Our target is a winged helix-turn-helix transcriptional regulator, or possibly one domain of it, from an Anaerolineae bacterium. The site combines a helical surface, partly hydrophobic and partly acidic, with neighbouring strands and loops. The binder is a nanobody, numbered sequentially along its chain like the target.

Target sequence: MEDLSHSDAERQADIFSVLSNPKRILILRALAEGELSVGDVAQMVDISMQNASHHLRLMKDKGILIRHRKGQSIFYQIAAPEIVAGILEMDPDPAELKDE

Starting nanobody: QVQLVESGGGLVQPGGSLRLSCAASGFTGRILGLGWYRQAPGKQRELVARFTGVGIITYADSVKGRFTISGDNAKNTVYLQMNSLKPEDTAVYYCNAIAASPSGSGPSPDYWGQGTQVTVSS

In silico complex, binder last:
């Protein structure tokens, strides 16, 4: 059972490696409300198709996203919404989030 | 039936201000971005300001510091505050929306309003 605990640490490290890039944080925000194609992600994050495809593949390889094909297009969605929700709740502007 | 409804155009003196509004309705898919383009007579349509759903804002260099785009994604509405207006800002201003591709094939479709005239003249 120690292997399961060690594997959890490796998975957590992979998730945090995604957080080390602001473009990938924006991609997570874009996907928070559902799946998008590579082209739609590129539009929403204001990056090239090639750059979007690179980040999305990396995030899929880390297990953060899953990929599937619909017709001639590839779509991505968040694989583990509970884990990503915690990341997105780390918004650094608490004054705008709290109403008094 | 997608609709983009612009308002707020008009005639104004140099140095004056106008505020444009655009309300978007009838979308069945997710809106990825909203913005403003303009076209002066004899010129190509150009980007003025764009706002994406993740909060990225882009301005044309010619309007930076004078124009401010704002919006409410929940209401599908975008505004353009235009200050320190110049005669070269005279154009038809078009609201633009970019939506998610329903099938995922091809580029994200965009939609256009009918345009509102802005005239800056003494």
């Amino acid at each position: 059972m120690e292997d399961l605990s060690h594997s959890d640490a490796e998975r957590q490290a992979d998730i945090f490696s995604v957080l080390s890039n602001p473009k990938r944080i924006l991609i997570l925000r874009a996907l928070a409300e559902g799946e998008l194609s590579v082209g739609d992600v590129a539009q929403m994050v204001d990056i090239s198709m090639q750059n979007a495809s690179h980040h999305l593949r990396l995030m899929k390889d880390k297990g953060i996203l899953i990929r599937h094909r619909k017709g001639q297009s590839i779509f991505y969605q968040i694989a583990a919404p509970e884990i990503v929700a915690g990341i997105l709740e780390m918004d650094p502007d608490p004054a705008e989030l709290k109403d008094e | 039936q997608v609709q983009l409804v612009e308002s707020g155009g008009g005639l104004v003196q140099p140095g004056g201000s106008l505020r444009l509004s655009c309300a978007a309705s009838g979308f069945t898919g997710r809106i990825l971005g909203l913005g403003w383009y303009r076209q002066a007579p004899g010129k190509q349509r150009e980007l003025v300001a764009r706002f994406t759903g993740v909060g990225i804002i882009t301005y044309a260099d010619s309007v930076k510091g004078r124009f401010t785009i704002s919006g409410d994604n929940a209401k599908n509405t975008v505004y353009l505050q235009m200050n320190s207006l110049k005669p070269e800002d005279t154009a038809v201003y078009y609201c633009n929306a970019i939506a998610a591709s329903p099938s995922g094939s091809g580029p994200s479709p965009d939609y256009w309003g009918q345009g509102t005239q802005v005239t800056v003249s003494s």

Every structure and change in binding here comes from computation, with nothing measured. Each candidate carries mutations in the template, our best nanobody so far.

## Candidate 1: CDR2 and CDR3

Scoring V54P, S103T and G104R against the target places this candidate far below the template in predicted binding. Originally, binder V54 nestles among target L26, R29, A30 and M44, S103 grazes the target, and the G104 backbone hydrogen-bonds to target S73. The mutant has no reliable pose. Proline may distort CDR2, or arginine may crowd CDR3, but we cannot separate the effects.

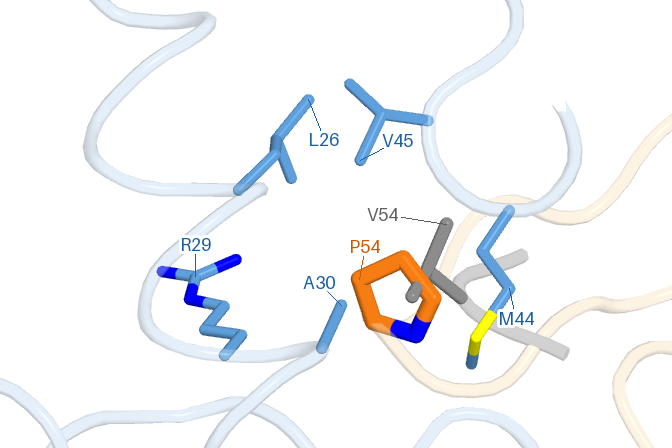
V54P beside target L26, R29, A30, M44 and V45, with the old side chain gray, the new one orange and the target's residues blue. These views use one predicted model apiece and draw its polar contacts as dashes; the text follows the consensus of the predictions, so the two can differ.

## Candidate 2: Position 102

With P102N, the binder may well hold the target about as before, by prediction. The CDR3 proline has no stable contact, and asparagine only brushes target K70. Binder T58 gains a hydrogen bond to target D46 while binder S105 loses one to target S73, perhaps an even trade. We keep the template.

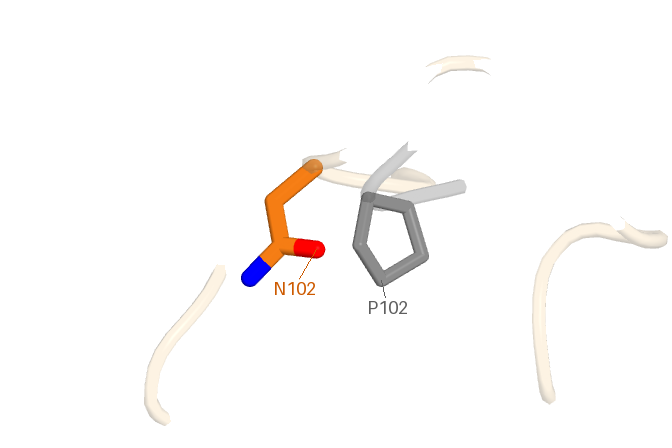
P102N, with no target residue near enough to draw.

## Candidate 3: Position 99

The modelled interaction of the A99S variant keeps roughly the template's strength. This CDR3 alanine only skims target D40, and serine finds no lasting partner, so the added hydroxyl seems to have nothing to do. We set it aside.

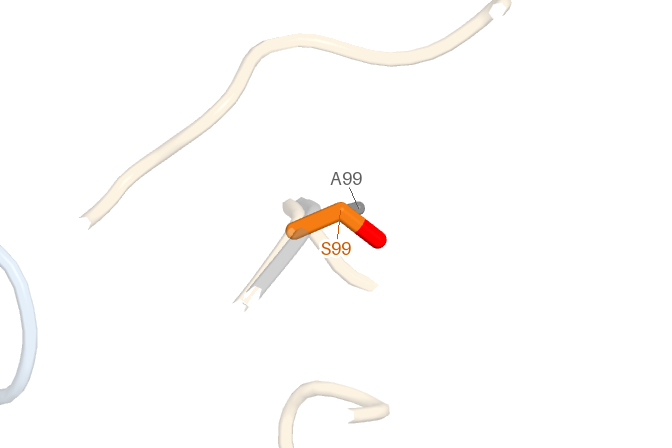
A99S, with no target residue within drawing range.

## Candidate 4: CDR2 and CDR3

Next come V54M, T58H and G104N, and the predicted verdict is a loss. Methionine keeps valine's contacts with target R29, A30 and M44 but misses L26. Histidine, like threonine, hardly reaches target D46. In CDR3, position 104 loses its backbone hydrogen bond to target S73, and S101 loses its own to target D40. Either loop could be responsible.

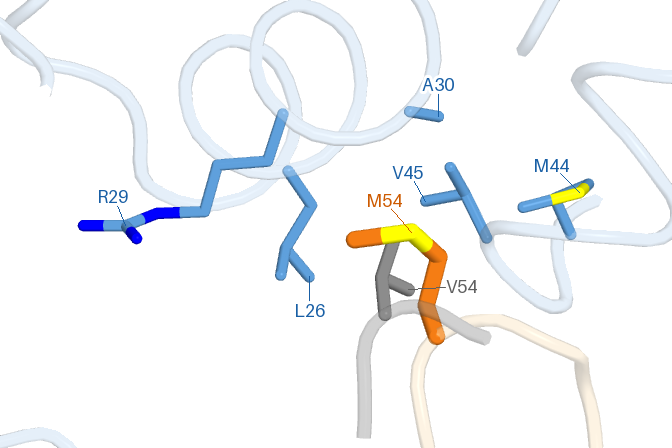
V54M with target L26, R29, A30, M44 and V45.

## Candidate 5: Position 54

What V54I does to predicted binding is weaken it. Isoleucine still meets target L26, A30 and M44 but exchanges R29 for V45, while binder L32 picks up target Q43. This mutation stands alone and adds just one carbon, so I infer that the patch suits valine's particular shape, beyond simply being hydrophobic.

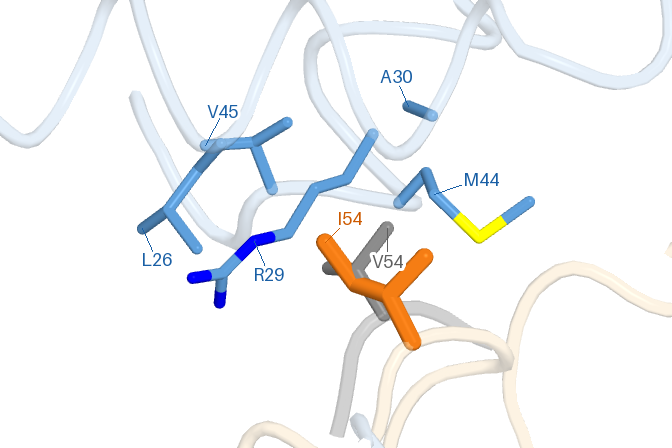
V54I among target L26, R29, A30, M44 and V45.

## Candidate 6: CDR1 and CDR2

L32F, T52A and V54T together score far below the template in predicted binding, and no dependable pose emerges. In the template, all three binder residues touch target M44, with L32 also against D40 and T52 hydrogen-bonded to the M44 backbone. We have added bulk, removed a hydroxyl and put a polar group on a hydrophobic patch. Any of these could hurt.

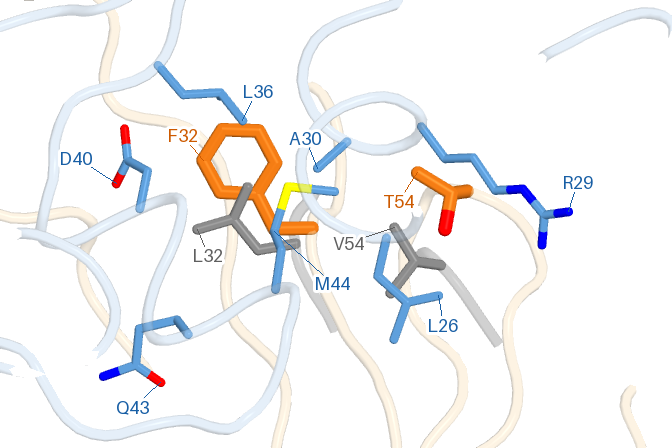
V54T and L32F with target L26, R29, A30, L36, D40, Q43 and M44.

## Candidate 7: CDR2

With R50K, T52V and I56Y, we expect the binder to hold the target far less avidly. Beforehand, binder R50 forms a salt bridge with target D46, and I56 lies against target L26, V45 and D46. Lysine keeps the charge, but valine lacks the hydroxyl of T52, and tyrosine needs more room. With the new pose uncertain, these remain only suspects.

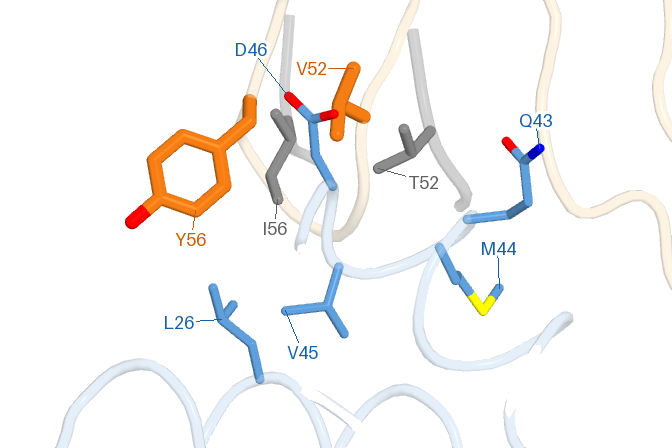
I56Y and T52V laid onto the earlier design's pose, with target L26, Q43, M44, V45 and D46.

## Candidate 8: Position 105

The S105Y variant makes an interaction of about the template's computed strength. Tyrosine preserves this CDR3 position's backbone hydrogen bond to target S73 and rests against target Q72. Apparently there is room for a ring but little reward, and the template stays.

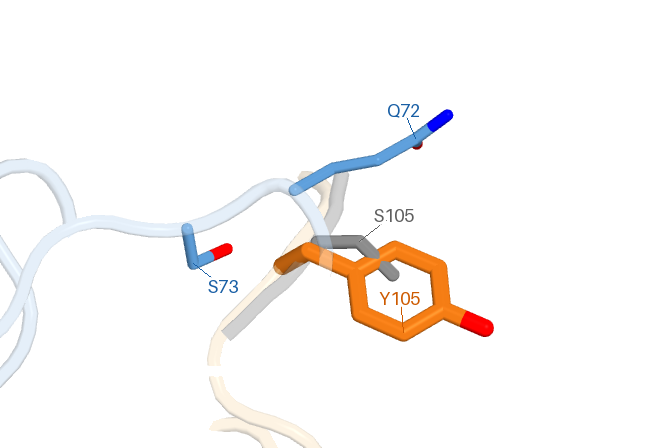
S105Y beside target Q72 and S73.

## Candidate 9: Position 33

For G33R, the predicted verdict is a gain. Glycine in CDR1 offers no steady contact. Arginine lies along target Q43, hydrogen-bonds to its side chain and backbone, and forms a salt bridge with target D46. Binder L32 now reaches Q43 too. A long, positive hydrogen-bond donor plausibly suits this polar, acidic spot, and G33R enters the template.

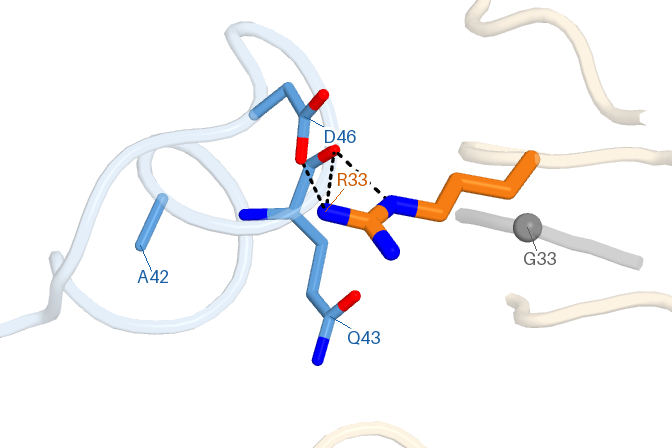
G33R with target A42, Q43 and D46.

## Candidate 10: Position 108

What S108P does to modelled binding is leave it much as it is. The CDR3 serine's hydrogen bond to target D40 gives way to proline sitting against target G39, D40 and Q43. Binder S101 also loses its backbone bond to D40. Packing seems to offset the lost bonds, and we keep the template.

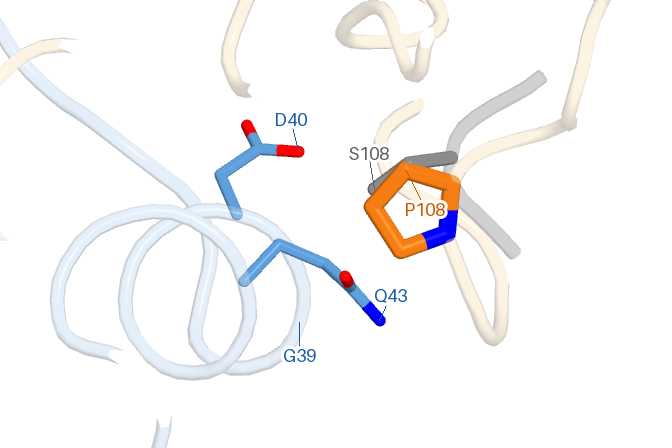
S108P beside target G39, D40 and Q43.

## Candidate 11: CDR3

Scoring A100K, S105G and S108P places this candidate above the template in predicted binding. Where alanine grazed target D40, lysine leans on target L36, presumably through its hydrocarbon stem. Proline again covers target G39, D40 and Q43. Binder positions 104 and 105 lose their backbone bonds to target S73.

Meanwhile, binder S101 gains hydrogen bonds to target S37 and D40, and binder R30 leaves target L36 for a salt bridge with E33. Proline alone was neutral, so the benefit may lie in the other mutations or the combination. All three go forward.

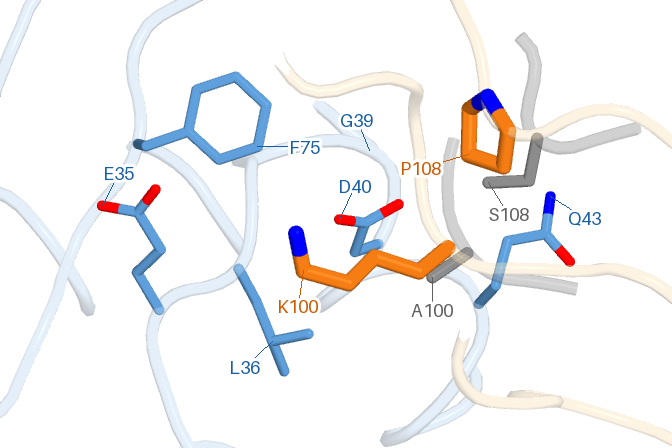
S108P and A100K with target E35, L36, G39, D40, Q43 and F75.

## Candidate 12: CDR2 and CDR3

With T52Q, K100R and G104E, the binder is predicted to bind far less avidly. Glutamine trades threonine's bond to the target M44 backbone for bonds to Q43 and D46. Arginine leaves target L36 to pair with D40, and glutamate loses glycine's faint contacts. The pose shifts, costing binder R30 its salt bridge and R33 part of its hold on target Q43. The new bonds may come at the expense of established ones.

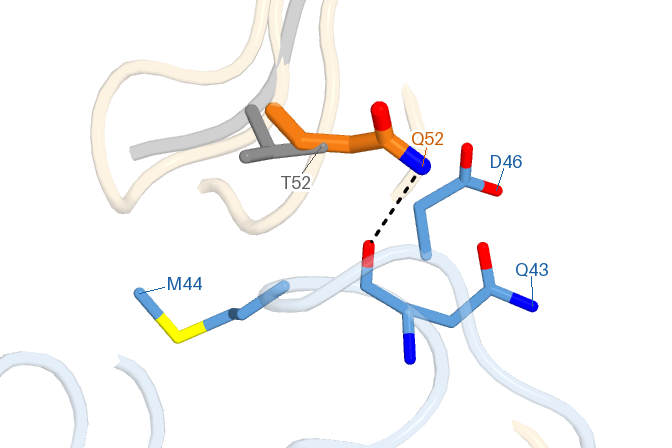
T52Q with target Q43, M44 and D46.

## Candidate 13: Position 101

The modelled interaction of the S101P variant loses strength against the template. This CDR3 serine bonds to target S37 and D40, engaging D40 through its backbone as well. Proline has neither a hydroxyl nor a backbone NH and keeps no steady contact, which likely explains the loss. The pose moves, and a new salt bridge from binder K100 to target D40 does not compensate.

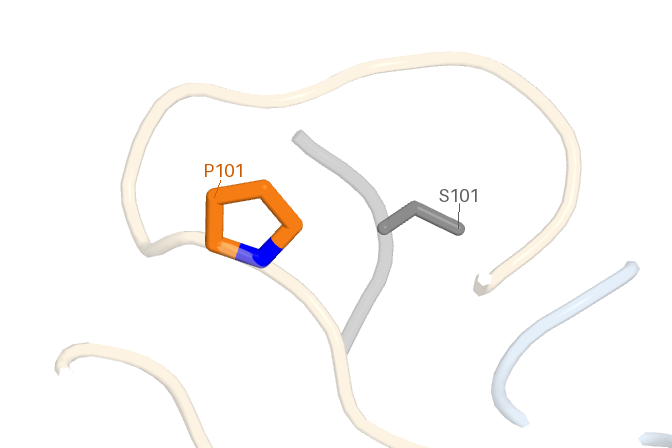
S101P, with the old binder laid onto the new pose and no target residue near enough to draw.

## Candidate 14: All three loops

For R30W, V54F and I98A, the predicted verdict is a heavy loss, with no trustworthy pose. Tryptophan cannot reproduce binder R30's salt bridge to target E33, and its bond to the target A30 backbone is at risk. Phenylalanine may overfill valine's niche, while alanine shortens a side chain that rested on target Q43. We cannot apportion the blame.

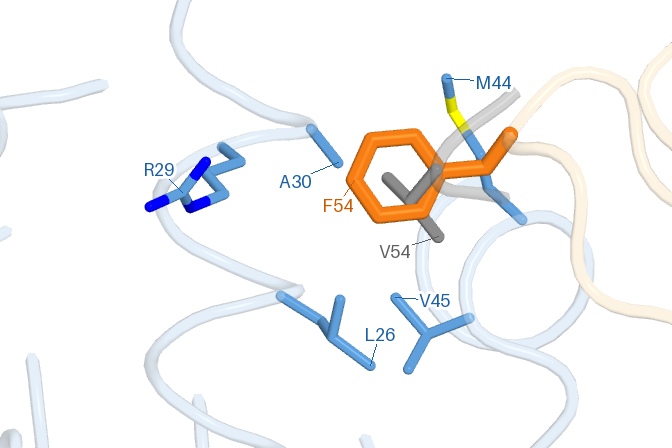
V54F with target L26, R29, A30, M44 and V45.

## Candidate 15: All three loops

What L32M, T58D and P108G do to computed binding is weaken it greatly. Methionine retains leucine's partners, target D40, Q43 and M44. Aspartate, however, brings a negative charge near target D46, which threonine merely grazed, and glycine gives up proline's packing. The pose shifts, CDR3 reshuffles its bonds to target S73, and binder S101 loses its side-chain bonds. Repulsion and a looser loop are both plausible causes.

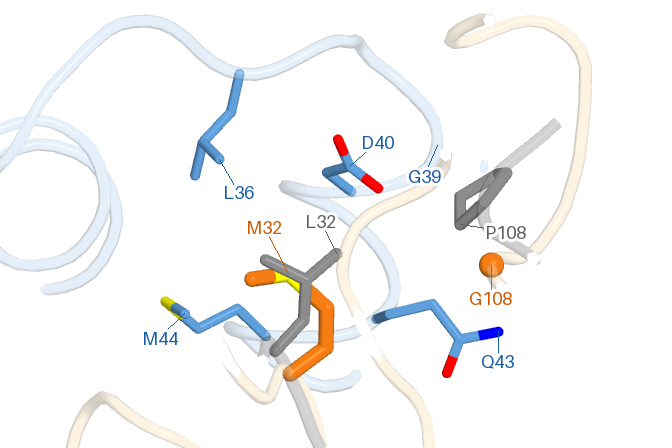
L32M and P108G with target L36, G39, D40, Q43 and M44.

## Candidate 16: All three loops

L32Q, R50S and G106A together score far below the template in predicted binding. Glutamine keeps leucine's contacts and adds a hydrogen bond to target D40. But serine forfeits the salt bridge to target D46, and alanine loses glycine's backbone bond to target S73. Binder R33 and S101 also give up some contact. These losses probably outweigh the new bond.

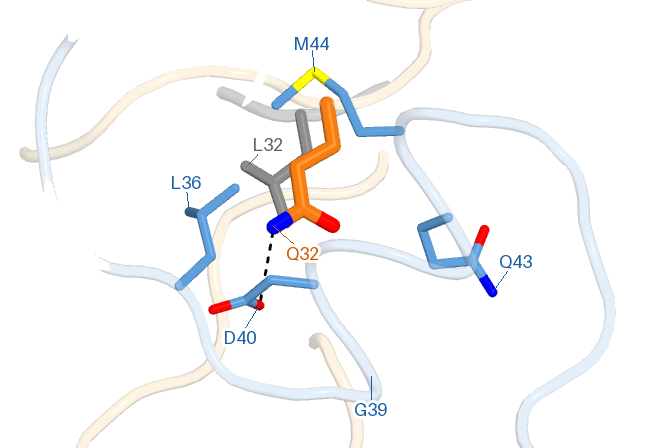
L32Q with target L36, G39, D40, Q43 and M44.

## Candidate 17: CDR1 and CDR3

With R33G, K100A and P108S, we expect the binder to bind less avidly. All three restore starting residues. Glycine drops arginine's hold on target Q43 and D46, alanine scarcely reaches target L36, and serine swaps proline's packing for a hydrogen bond to target D40. This fits the earlier gain from G33R, although the reversions are tested only together.

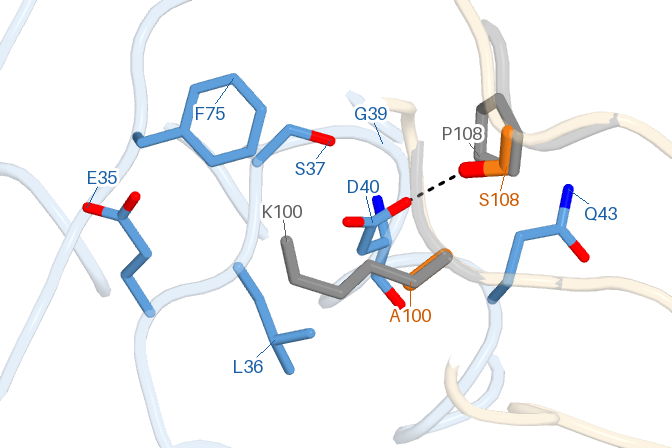
P108S and K100A with target E35, L36, S37, G39, D40, Q43 and F75.

## Candidate 18: CDR2 and CDR3

The modelled interaction of the R50K, F51R and P102N variant gains strength over the template. Lysine maintains the salt bridge to target D46. Arginine brushes target K98 and D99, where phenylalanine had no steady contact. Proline only grazed target F75, whereas N102 forms a backbone hydrogen bond to target S73. Binder G105 also bonds to S73, and binder S103 pairs backbones with target Q72.

Binder R33 loses its salt bridge and keeps just its bond to the target Q43 side chain. Better backbone pairing may outweigh that, but P102N alone was neutral in an earlier template, so no single mutation earns the credit. We keep all three.

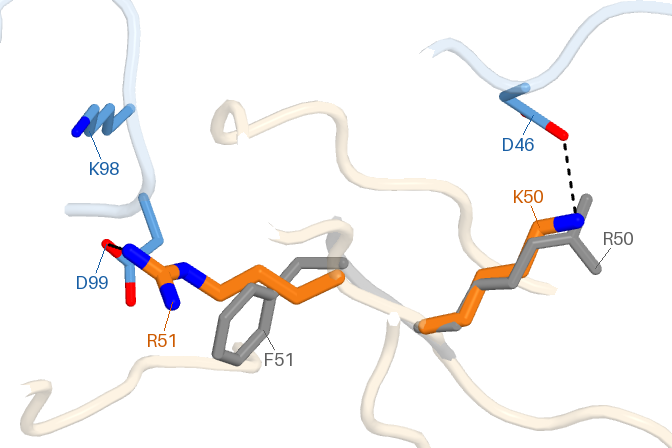
F51R and R50K with target D46, K98 and D99.

That candidate is our best overall, carrying G33R, R50K, F51R, A100K, P102N, S105G and S108P. Its predicted binding is far better than the starting nanobody's, and its interface is modelled with confidence.

Final nanobody: QVQLVESGGGLVQPGGSLRLSCAASGFTGRILRLGWYRQAPGKQRELVAKRTGVGIITYADSVKGRFTISGDNAKNTVYLQMNSLKPEDTAVYYCNAIAKSNSGGGPPPDYWGQGTQVTVSS

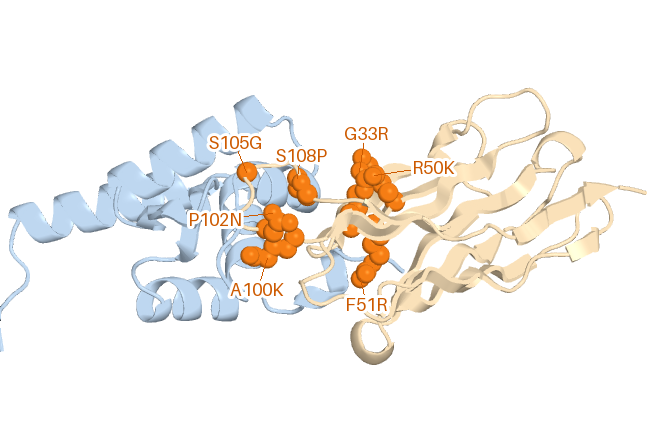
The final complex, with the target pale blue, the binder pale orange and side chains that differ from the start as orange spheres.

So what does this target want? The predictions favor compact packing around target L26, A30, M44 and V45: valine at binder position 54, supported by L32 and I56, with T52 bonding to the M44 backbone. Around that core, they favor positive side chains at binder 30 for target E33 and at binder 50 for target D46, plus arginine at 33 for target Q43.

In CDR3, they favor serine at 101 for target S37 and D40, and a backbone able to bond to target Q72 and S73. Binder I98, K100 and P108 supply packing, though none is shown to help on its own.

The clearest things to avoid are isoleucine at binder 54 and proline at 101. On evidence from combined mutations only, the predictions also discourage other replacements for V54 or T52, removing the charge at 50, and placing an acidic side chain beside target D46.